A nanobody against a Bacillales HEAT repeat domain-containing protein

Target, a HEAT repeat domain-containing protein from Bacillales, or possibly one domain of it: MDKVTCIAYLLYKSSKNQDIREKAILLLNGDLSIRDLKKDASIQAHVIIAESLLKKNQIDKDQVQHFAEQFMYLEV

Starting nanobody: AVQLQASGGGFVQPGGSLRLSCAASGFTFSDYNMGWFRQAPGKEREFVSAIISDGDFTFYADSVKGRFTISRDNSKNTVYLQMNSLRAEDTATYYCAAGDASRGLIRRPRSVQYWGQGTQVTVSS

Here is the predicted structure of the unmutated complex.
């Protein structure tokens, strides 16, 4: 299972907060790492929850694919 | 030493097909996202397709979607690009690309860690 793409999707879905969503897109596209995101206290909990969901394989792969296709061309 | 050896390019008529291969060595292939970029003379290198390290997700530039298919065989350390319904505008040098999966999609050239030497694809009447 692709960790970075799945975590980006889960982070994006976890909040309507624009800053969190922009960071999810930056993660998807390789501009930030998971390590970078964990340094931000406002985002760290969202990332840890996303990692837990990924470990439990509780992710719809079709929705991850759709998310990635929507945002792989977006510059933020 | 990391090597990405692309092959399978050539001369083909419009509407034809080619299959590109890229054999990888020097890194743990199953840890890397793989992709294809292309560059025509006088143009910037552009994204064509990518496949995630475990093969779960594939991505395509809009200009090739429905015509090109990326695949990988981790047992052979090889990524493939099946190119169907080729057009003159597909003429370019095609480059195999690799990036550690922990670093996100290899959609942008700056996200690529390793490049192959390229293989020429020419589509002309």
């Amino acid at each position: 299972m692709d960790k970075v793409t799945c975590i980006a999707y889960l982070l994006y879905k976890s909040s309507k907060n624009q800053d969190i969503r922009e960071k999810a897109i930056l993660l998807l596209n390789g501009d930030l790492s998971i390590r970078d995101l964990k340094k931000d206290a406002s985002i760290q909990a969202h990332v840890i929850i996303a990692e837990s969901l990924l470990k439990k394989n509780q992710i719809d792969k079709d929705q991850v694919q759709h998310f990635a296709e929507q945002f792989m061309y977006l510059e933020v | 030493a990391v090597q990405l050896q692309a092959s399978g390019g050539g001369f083909v008529q419009p509407g034809g097909s080619l299959r590109l291969s890229c054999a990888a060595s020097g890194f743990t292939f199953s840890d890397y996202n793989m992709g294809w970029f292309r560059q025509a003379p006088g143009k910037e290198r552009e994204f064509v397709s990518a496949i995630i390290s475990d093969g779960d997700f594939t991505f395509y530039a809009d200009s090739v979607k429905g015509r090109f298919t990326i695949s990988r065989d981790n047992s052979k350390n090889t990524v493939y690009l099946q190119m169907n319904s080729l057009r003159a505008e597909d003429t370019a040098t095609y480059y195999c690309a690799a990036g550690d999966a922990s670093r996100g999609l290899i959609r942008r050239p700056r996200s690529v860690q390793y490049w192959g030497q390229g293989t020429q694809v020419t589509v002309s009447s």

The site combines the target's N-terminus, a helix end and loop from Leu27 to Asp31, and a helix and loop from Lys61 to Glu75. The binder's CDR2 meets the N-terminus and lays Phe57 and Phe59 along the latter helix. Its CDR3 sets Leu105 against target Leu28 and pairs Arg108 and Arg110 with acidic loop residues. Numbering is sequential along each chain and follows no antibody scheme. All structures here are modeled, and the effects on binding are estimates that no experiment has checked.

The first trial makes the CDR3 swap p.Ala101Leu in the starting design, which serves as the template until a variant outranks it. The result is a large predicted loss. Binder Ala101 only grazes target Asp2 and Val4, and with leucine the complex cannot be modeled reliably. There may be too little room for a bigger side chain.

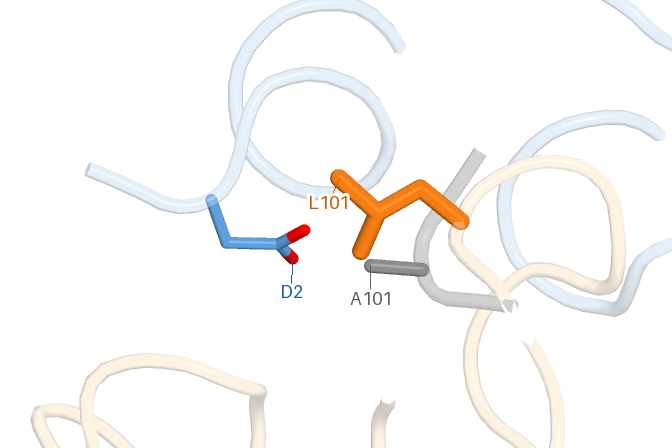
The p.Ala101Leu variant is overlaid on the template's pose near target Asp2, with the old side chain gray, the new one orange and the target's residues blue. Here and below, any dashes link polar atoms that lie close in one sampled model; the text goes by what most predictions agree on, which may be fewer bonds.

In CDR2, p.Asp54Leu leaves the prediction essentially unchanged and is not kept. Leucine preserves the packing on target Met1 but gives up the aspartate's hydrogen bonds to the backbone of Met1 and Asp2. Binder Asp56 appears to compensate: it trades its salt bridge with target Lys61 for a backbone hydrogen bond to that residue, contacts Met1 and bonds to the Asp2 backbone.

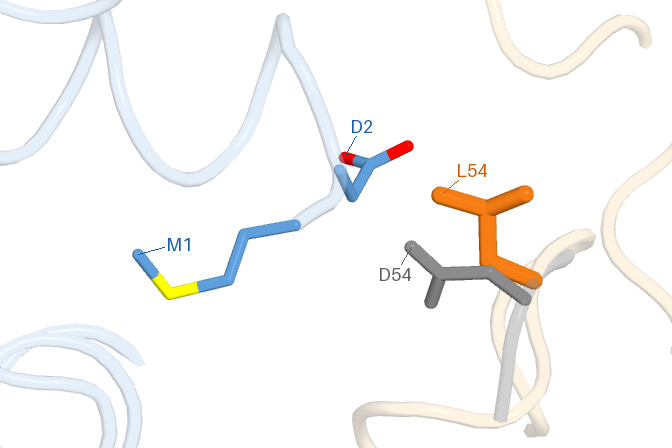
The swap p.Asp54Leu is shown beside target Met1 and Asp2.

The predicted effect of p.Phe59Met is negative. The binder's CDR2 ring lies across target Ala68, Glu69 and Met72, whereas the methionine variant finds no dependable placement. A flexible chain, although hydrophobic, probably covers this patch less well than a flat ring.

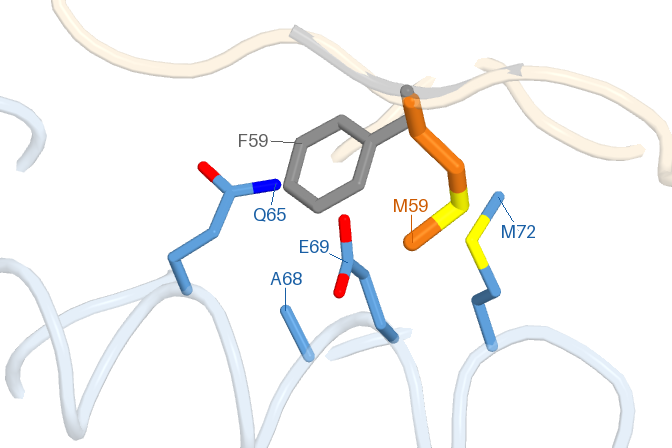
The p.Phe59Met variant is overlaid on the template's pose with target Gln65, Ala68, Glu69 and Met72.

A charge reversal in CDR3, p.Arg108Asp, comes out far behind in the prediction. The arginine forms salt bridges with target Asp31 and Glu75 and a hydrogen bond to the backbone of Leu74. Aspartate would put a negative charge among those carboxylates, and repulsion is a likely reason that no convincing complex emerges.

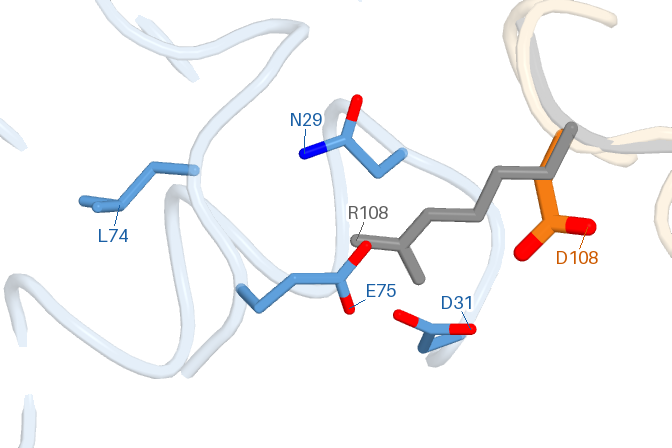
The p.Arg108Asp variant is overlaid on the template's pose with target Asn29, Asp31, Leu74 and Glu75.

With p.Ser111Asn, also in CDR3, there is a predicted gain, and the variant becomes the template. Serine brushes target Asn29, while asparagine extends that light contact to Gly30 and Asp31. Binder Phe57 also picks up target Thr5. The longer amide may suit this polar loop, though such faint contacts explain little.

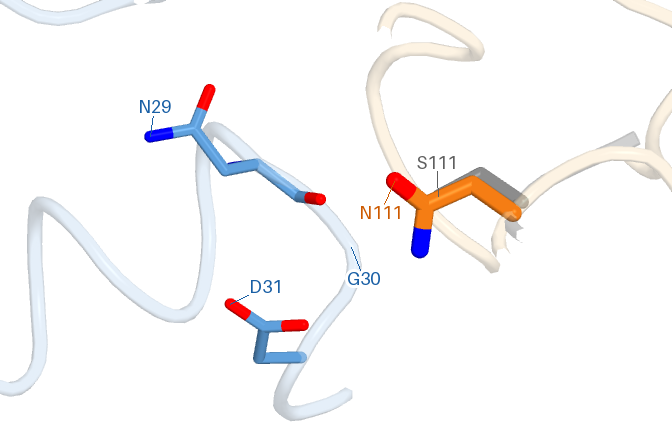
The swap p.Ser111Asn is shown beside target Asn29, Gly30 and Asp31.

The CDR2 trial p.Ile52Tyr gives a predicted loss. Tyrosine keeps the isoleucine's contact with target Asp2 and adds packing and a hydrogen bond to Thr5. Elsewhere, binder Asp54 loses its bond to the target's Asp2 backbone, binder Phe57 exchanges target Cys6 for Met1, and binder Leu105 shifts its packing from target Leu28 to Met72. Fitting the ring in seems to cost more than its new contacts return.

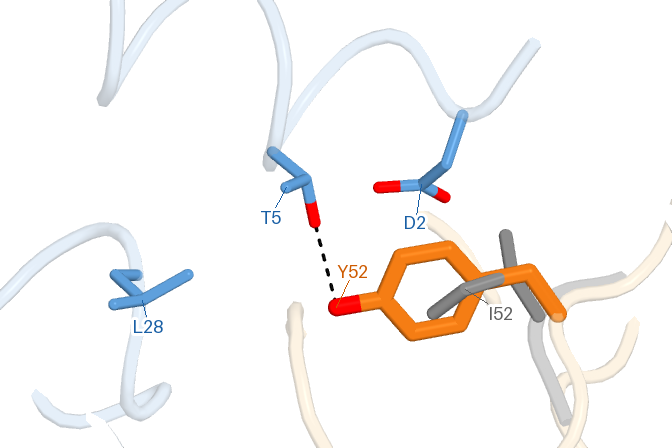
The swap p.Ile52Tyr is shown with target Asp2, Thr5 and Leu28.

The predicted effect of p.Leu105Phe in CDR3 is about neutral, so the template keeps leucine. The ring rests on target Leu28 and reaches Met72, but the main-chain hydrogen bond with Leu28 disappears, as does the contact of binder Phe59 with target Glu69. New hydrogen bonds, including those from binder Asp62 to target Tyr73 and binder Arg103 to target Gly30, may balance these losses.

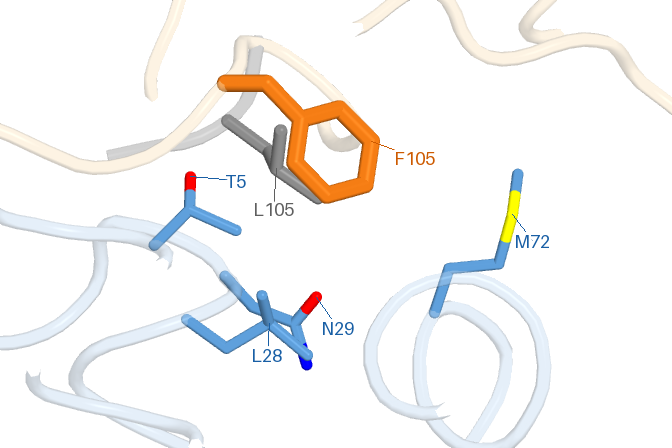
The swap p.Leu105Phe is shown among target Thr5, Leu28, Asn29 and Met72.

At the adjacent position, p.Gly104Leu brings a large predicted loss. The binder's glycine skims target Val4, Leu27, Leu28 and Gly30, and the leucine variant has no trustworthy binding geometry. CDR3 probably passes too close to the target here for a bulky side chain, or needs a backbone conformation that favors glycine.

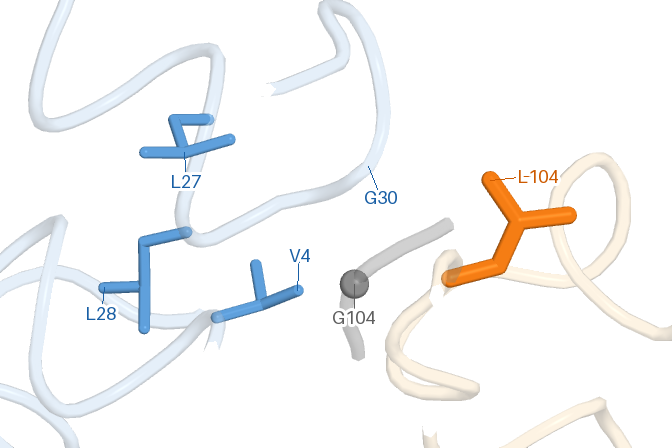
The swap p.Gly104Leu is shown with target Val4, Leu27, Leu28 and Gly30.

Adding a hydroxyl in CDR2 through p.Phe57Tyr has a negative predicted effect. Phenylalanine bridges two parts of the target, with Asp2, Thr5 and Cys6 on one side and Lys61, Val64 and Gln65 on the other. Tyrosine retains only the second group, and binder Asp54 loses its bond to the target's Asp2 backbone. The cleft apparently accommodates a nonpolar ring tip better than a polar one.

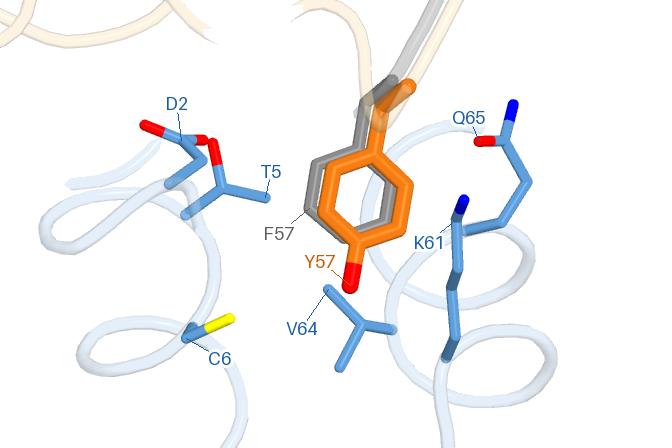
The swap p.Phe57Tyr is shown among target Asp2, Thr5, Cys6, Lys61, Val64 and Gln65.

The CDR3 swap p.Arg107Ala comes out far ahead in the prediction and joins Asn111 in the template. Alanine touches target Met72 and Tyr73, as arginine does. Binder Phe47, in the framework, moves from target Met72 to Tyr73, which binder Arg108 now contacts too. Binder Phe59 gains target Gln65, while binder Phe57 lets go of target Thr5. The arginine has no salt bridge to the target, so a methyl group plausibly serves this largely nonpolar patch without the burden of bulk and unpaired charge.

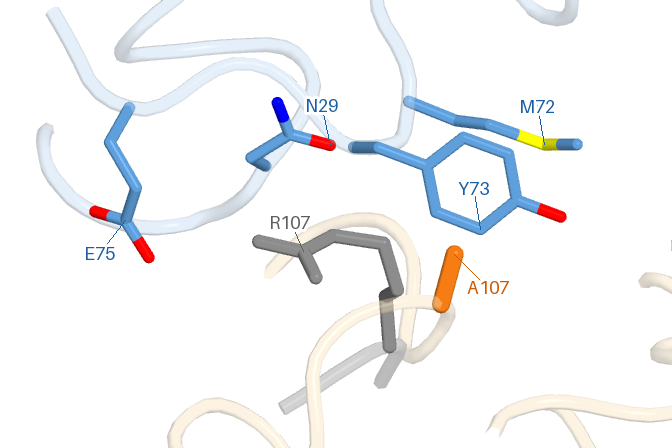
The swap p.Arg107Ala is shown with target Asn29, Met72, Tyr73 and Glu75.

A large predicted loss follows from p.Phe59Thr. The binder's ring now spans target Gln65, Ala68, Glu69 and Met72, and with threonine the model settles on no reliable arrangement. Taken with the methionine result, this suggests a need for a broad hydrophobic face, which a short, polar side chain cannot supply.

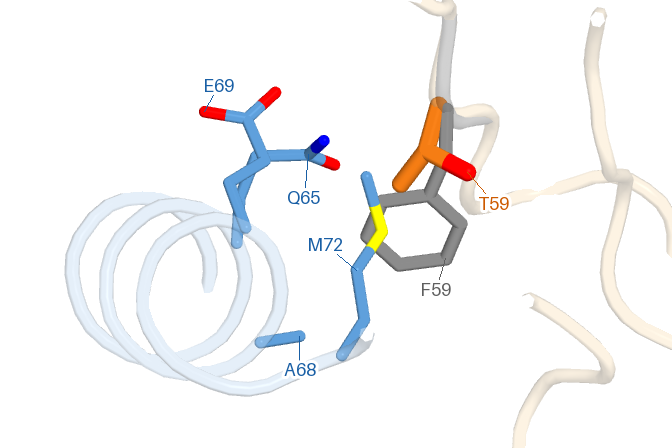
The p.Phe59Thr variant is overlaid on the template's pose with target Gln65, Ala68, Glu69 and Met72.

Repeated on the template carrying Ala107, p.Leu105Phe has a strongly negative predicted effect. The residue keeps both its packing and its main-chain hydrogen bond with target Leu28, and it and binder Phe47 each gain contact with target Met72. These contacts do not explain the loss. The contrast with the earlier neutral result suggests that tolerance of the ring depends on the surrounding loop.

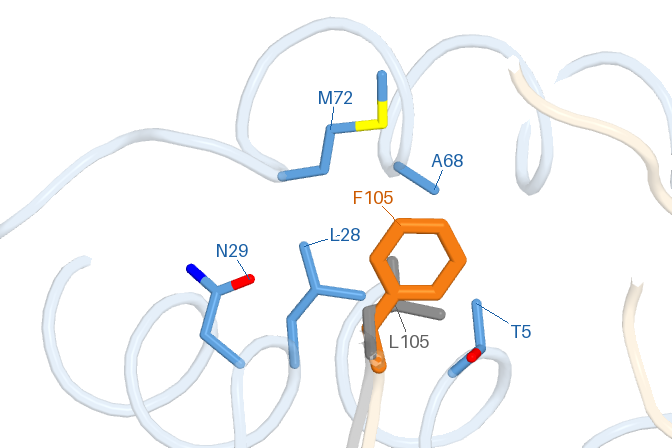
The swap p.Leu105Phe is shown among target Thr5, Leu28, Asn29, Ala68 and Met72.

On the same template, p.Asp54Leu yields a predicted gain and is carried forward. Leucine again gives up the hydrogen bonds to the target's N-terminal backbone, and binder Asp56 rearranges as before, bonding to target Asp2. In this template, however, binder Asp54 lacks the packing on target Met1, so the leucine adds a hydrophobic contact where earlier it only preserved one. That difference may tip the balance.

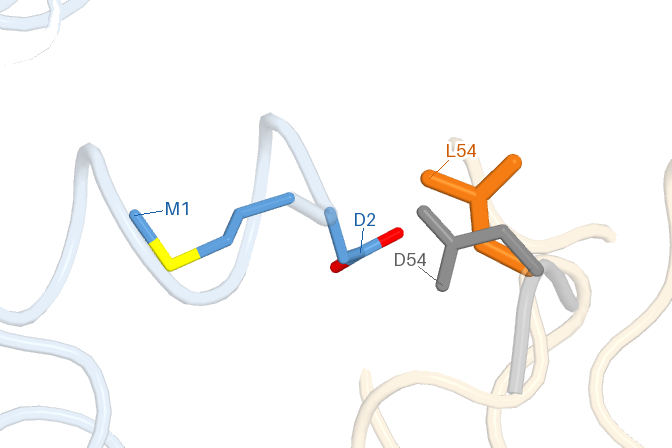
The swap p.Asp54Leu is shown next to target Met1 and Asp2.

The trial of p.Leu105Tyr comes out far behind the new template in the prediction. Tyrosine lies against target Leu28 and Met72 and bonds to the Met72 backbone, but forfeits the main-chain bond with Leu28. Although binder Arg103 gains hydrogen bonds to target Gly30 and Asp31, binder Leu54 leaves target Met1 and binder Phe59 leaves target Glu69 and Met72. As with phenylalanine, reaching Met72 brings no predicted benefit, and here the ring may also disturb the packing of CDR2.

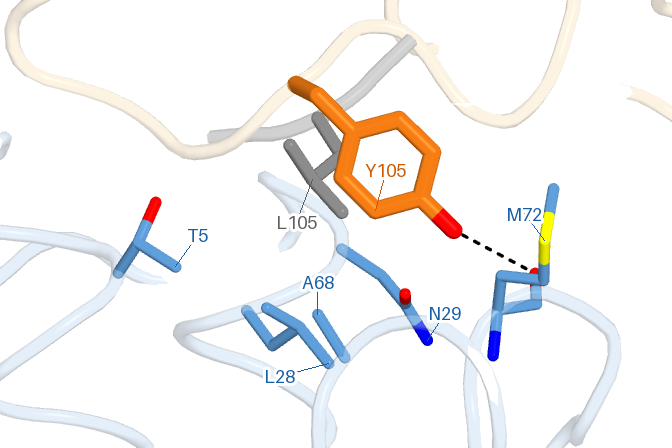
The swap p.Leu105Tyr is shown among target Thr5, Leu28, Asn29, Ala68 and Met72.

Removing a methyl group with p.Ala101Gly causes a large predicted loss. The alanine's contact with target Asp2 and Val4 is marginal, yet the glycine variant cannot be placed with confidence. Since leucine also fares badly, alanine may be small enough to fit while restraining CDR3 in a way that glycine cannot.

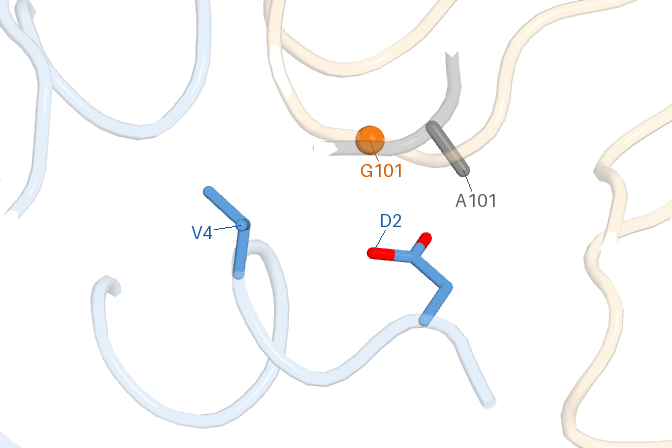
The swap p.Ala101Gly is shown beside target Asp2 and Val4.

For p.Asp56Val in CDR2, the predicted effect is negative. The aspartate touches target Met1, hydrogen-bonds to the Asp2 backbone and bonds to Lys61 through its own backbone. Valine merely rests against Lys61, and binder Phe57 shifts from target Met1 to Cys6. With leucine at binder position 54, the aspartate is probably needed as the remaining polar anchor on the target's N-terminus.

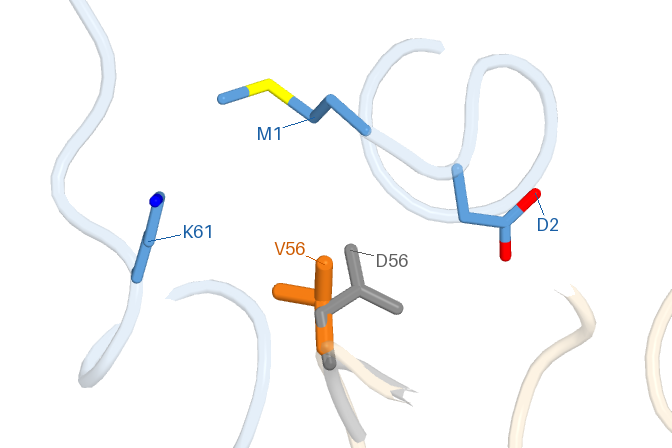
The swap p.Asp56Val is shown with target Met1, Asp2 and Lys61.

The best design overall combines p.Asp54Leu, p.Arg107Ala and p.Ser111Asn. It comes out far ahead of the start in the prediction, and its interface is modeled with confidence.

Final nanobody: AVQLQASGGGFVQPGGSLRLSCAASGFTFSDYNMGWFRQAPGKEREFVSAIISLGDFTFYADSVKGRFTISRDNSKNTVYLQMNSLRAEDTATYYCAAGDASRGLIARPRNVQYWGQGTQVTVSS

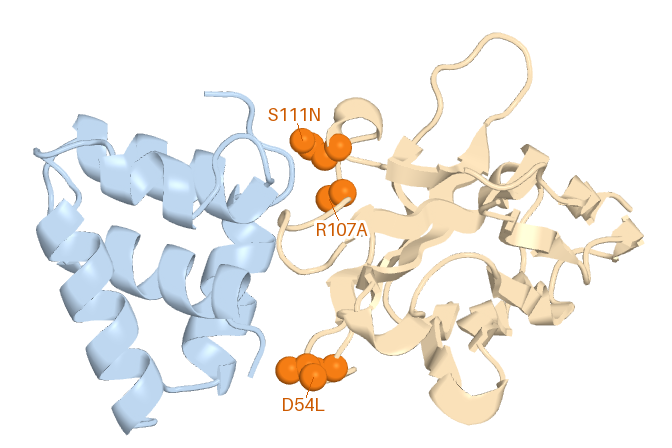
The final complex is shown whole, with the target pale blue, the binder pale orange and the side chains that differ from the start as orange spheres.

Against this target, the predictions favor a binder with phenylalanines at 57 and 59, the first between the target's N-terminus and the helix bearing Val64, the second over target Ala68, Glu69 and Met72. With Ala107 present, they prefer binder Leu54 against target Met1, while binder Asp56 supplies the hydrogen bonds. In CDR3 they favor Leu105 on target Leu28 and a small nonpolar residue at 107 against target Met72 and Tyr73. Positive charge suits positions with acidic partners: binder Arg108 and Arg110 both pair with target Asp31 and Glu75 in the final model, though only Arg108 is tested by a swap. Beside them, binder Asn111 hydrogen-bonds to target Asp31 and the Asn29 backbone.

The predictions disfavor a binder with tyrosine at 52 or 57, valine at 56, methionine or threonine at 59, an acid at 108, or an aromatic ring at 105 alongside Ala107. They also favor leaving binder Ala101 and Gly104 in place, since even these lightly contacting residues show large predicted losses with every replacement tried.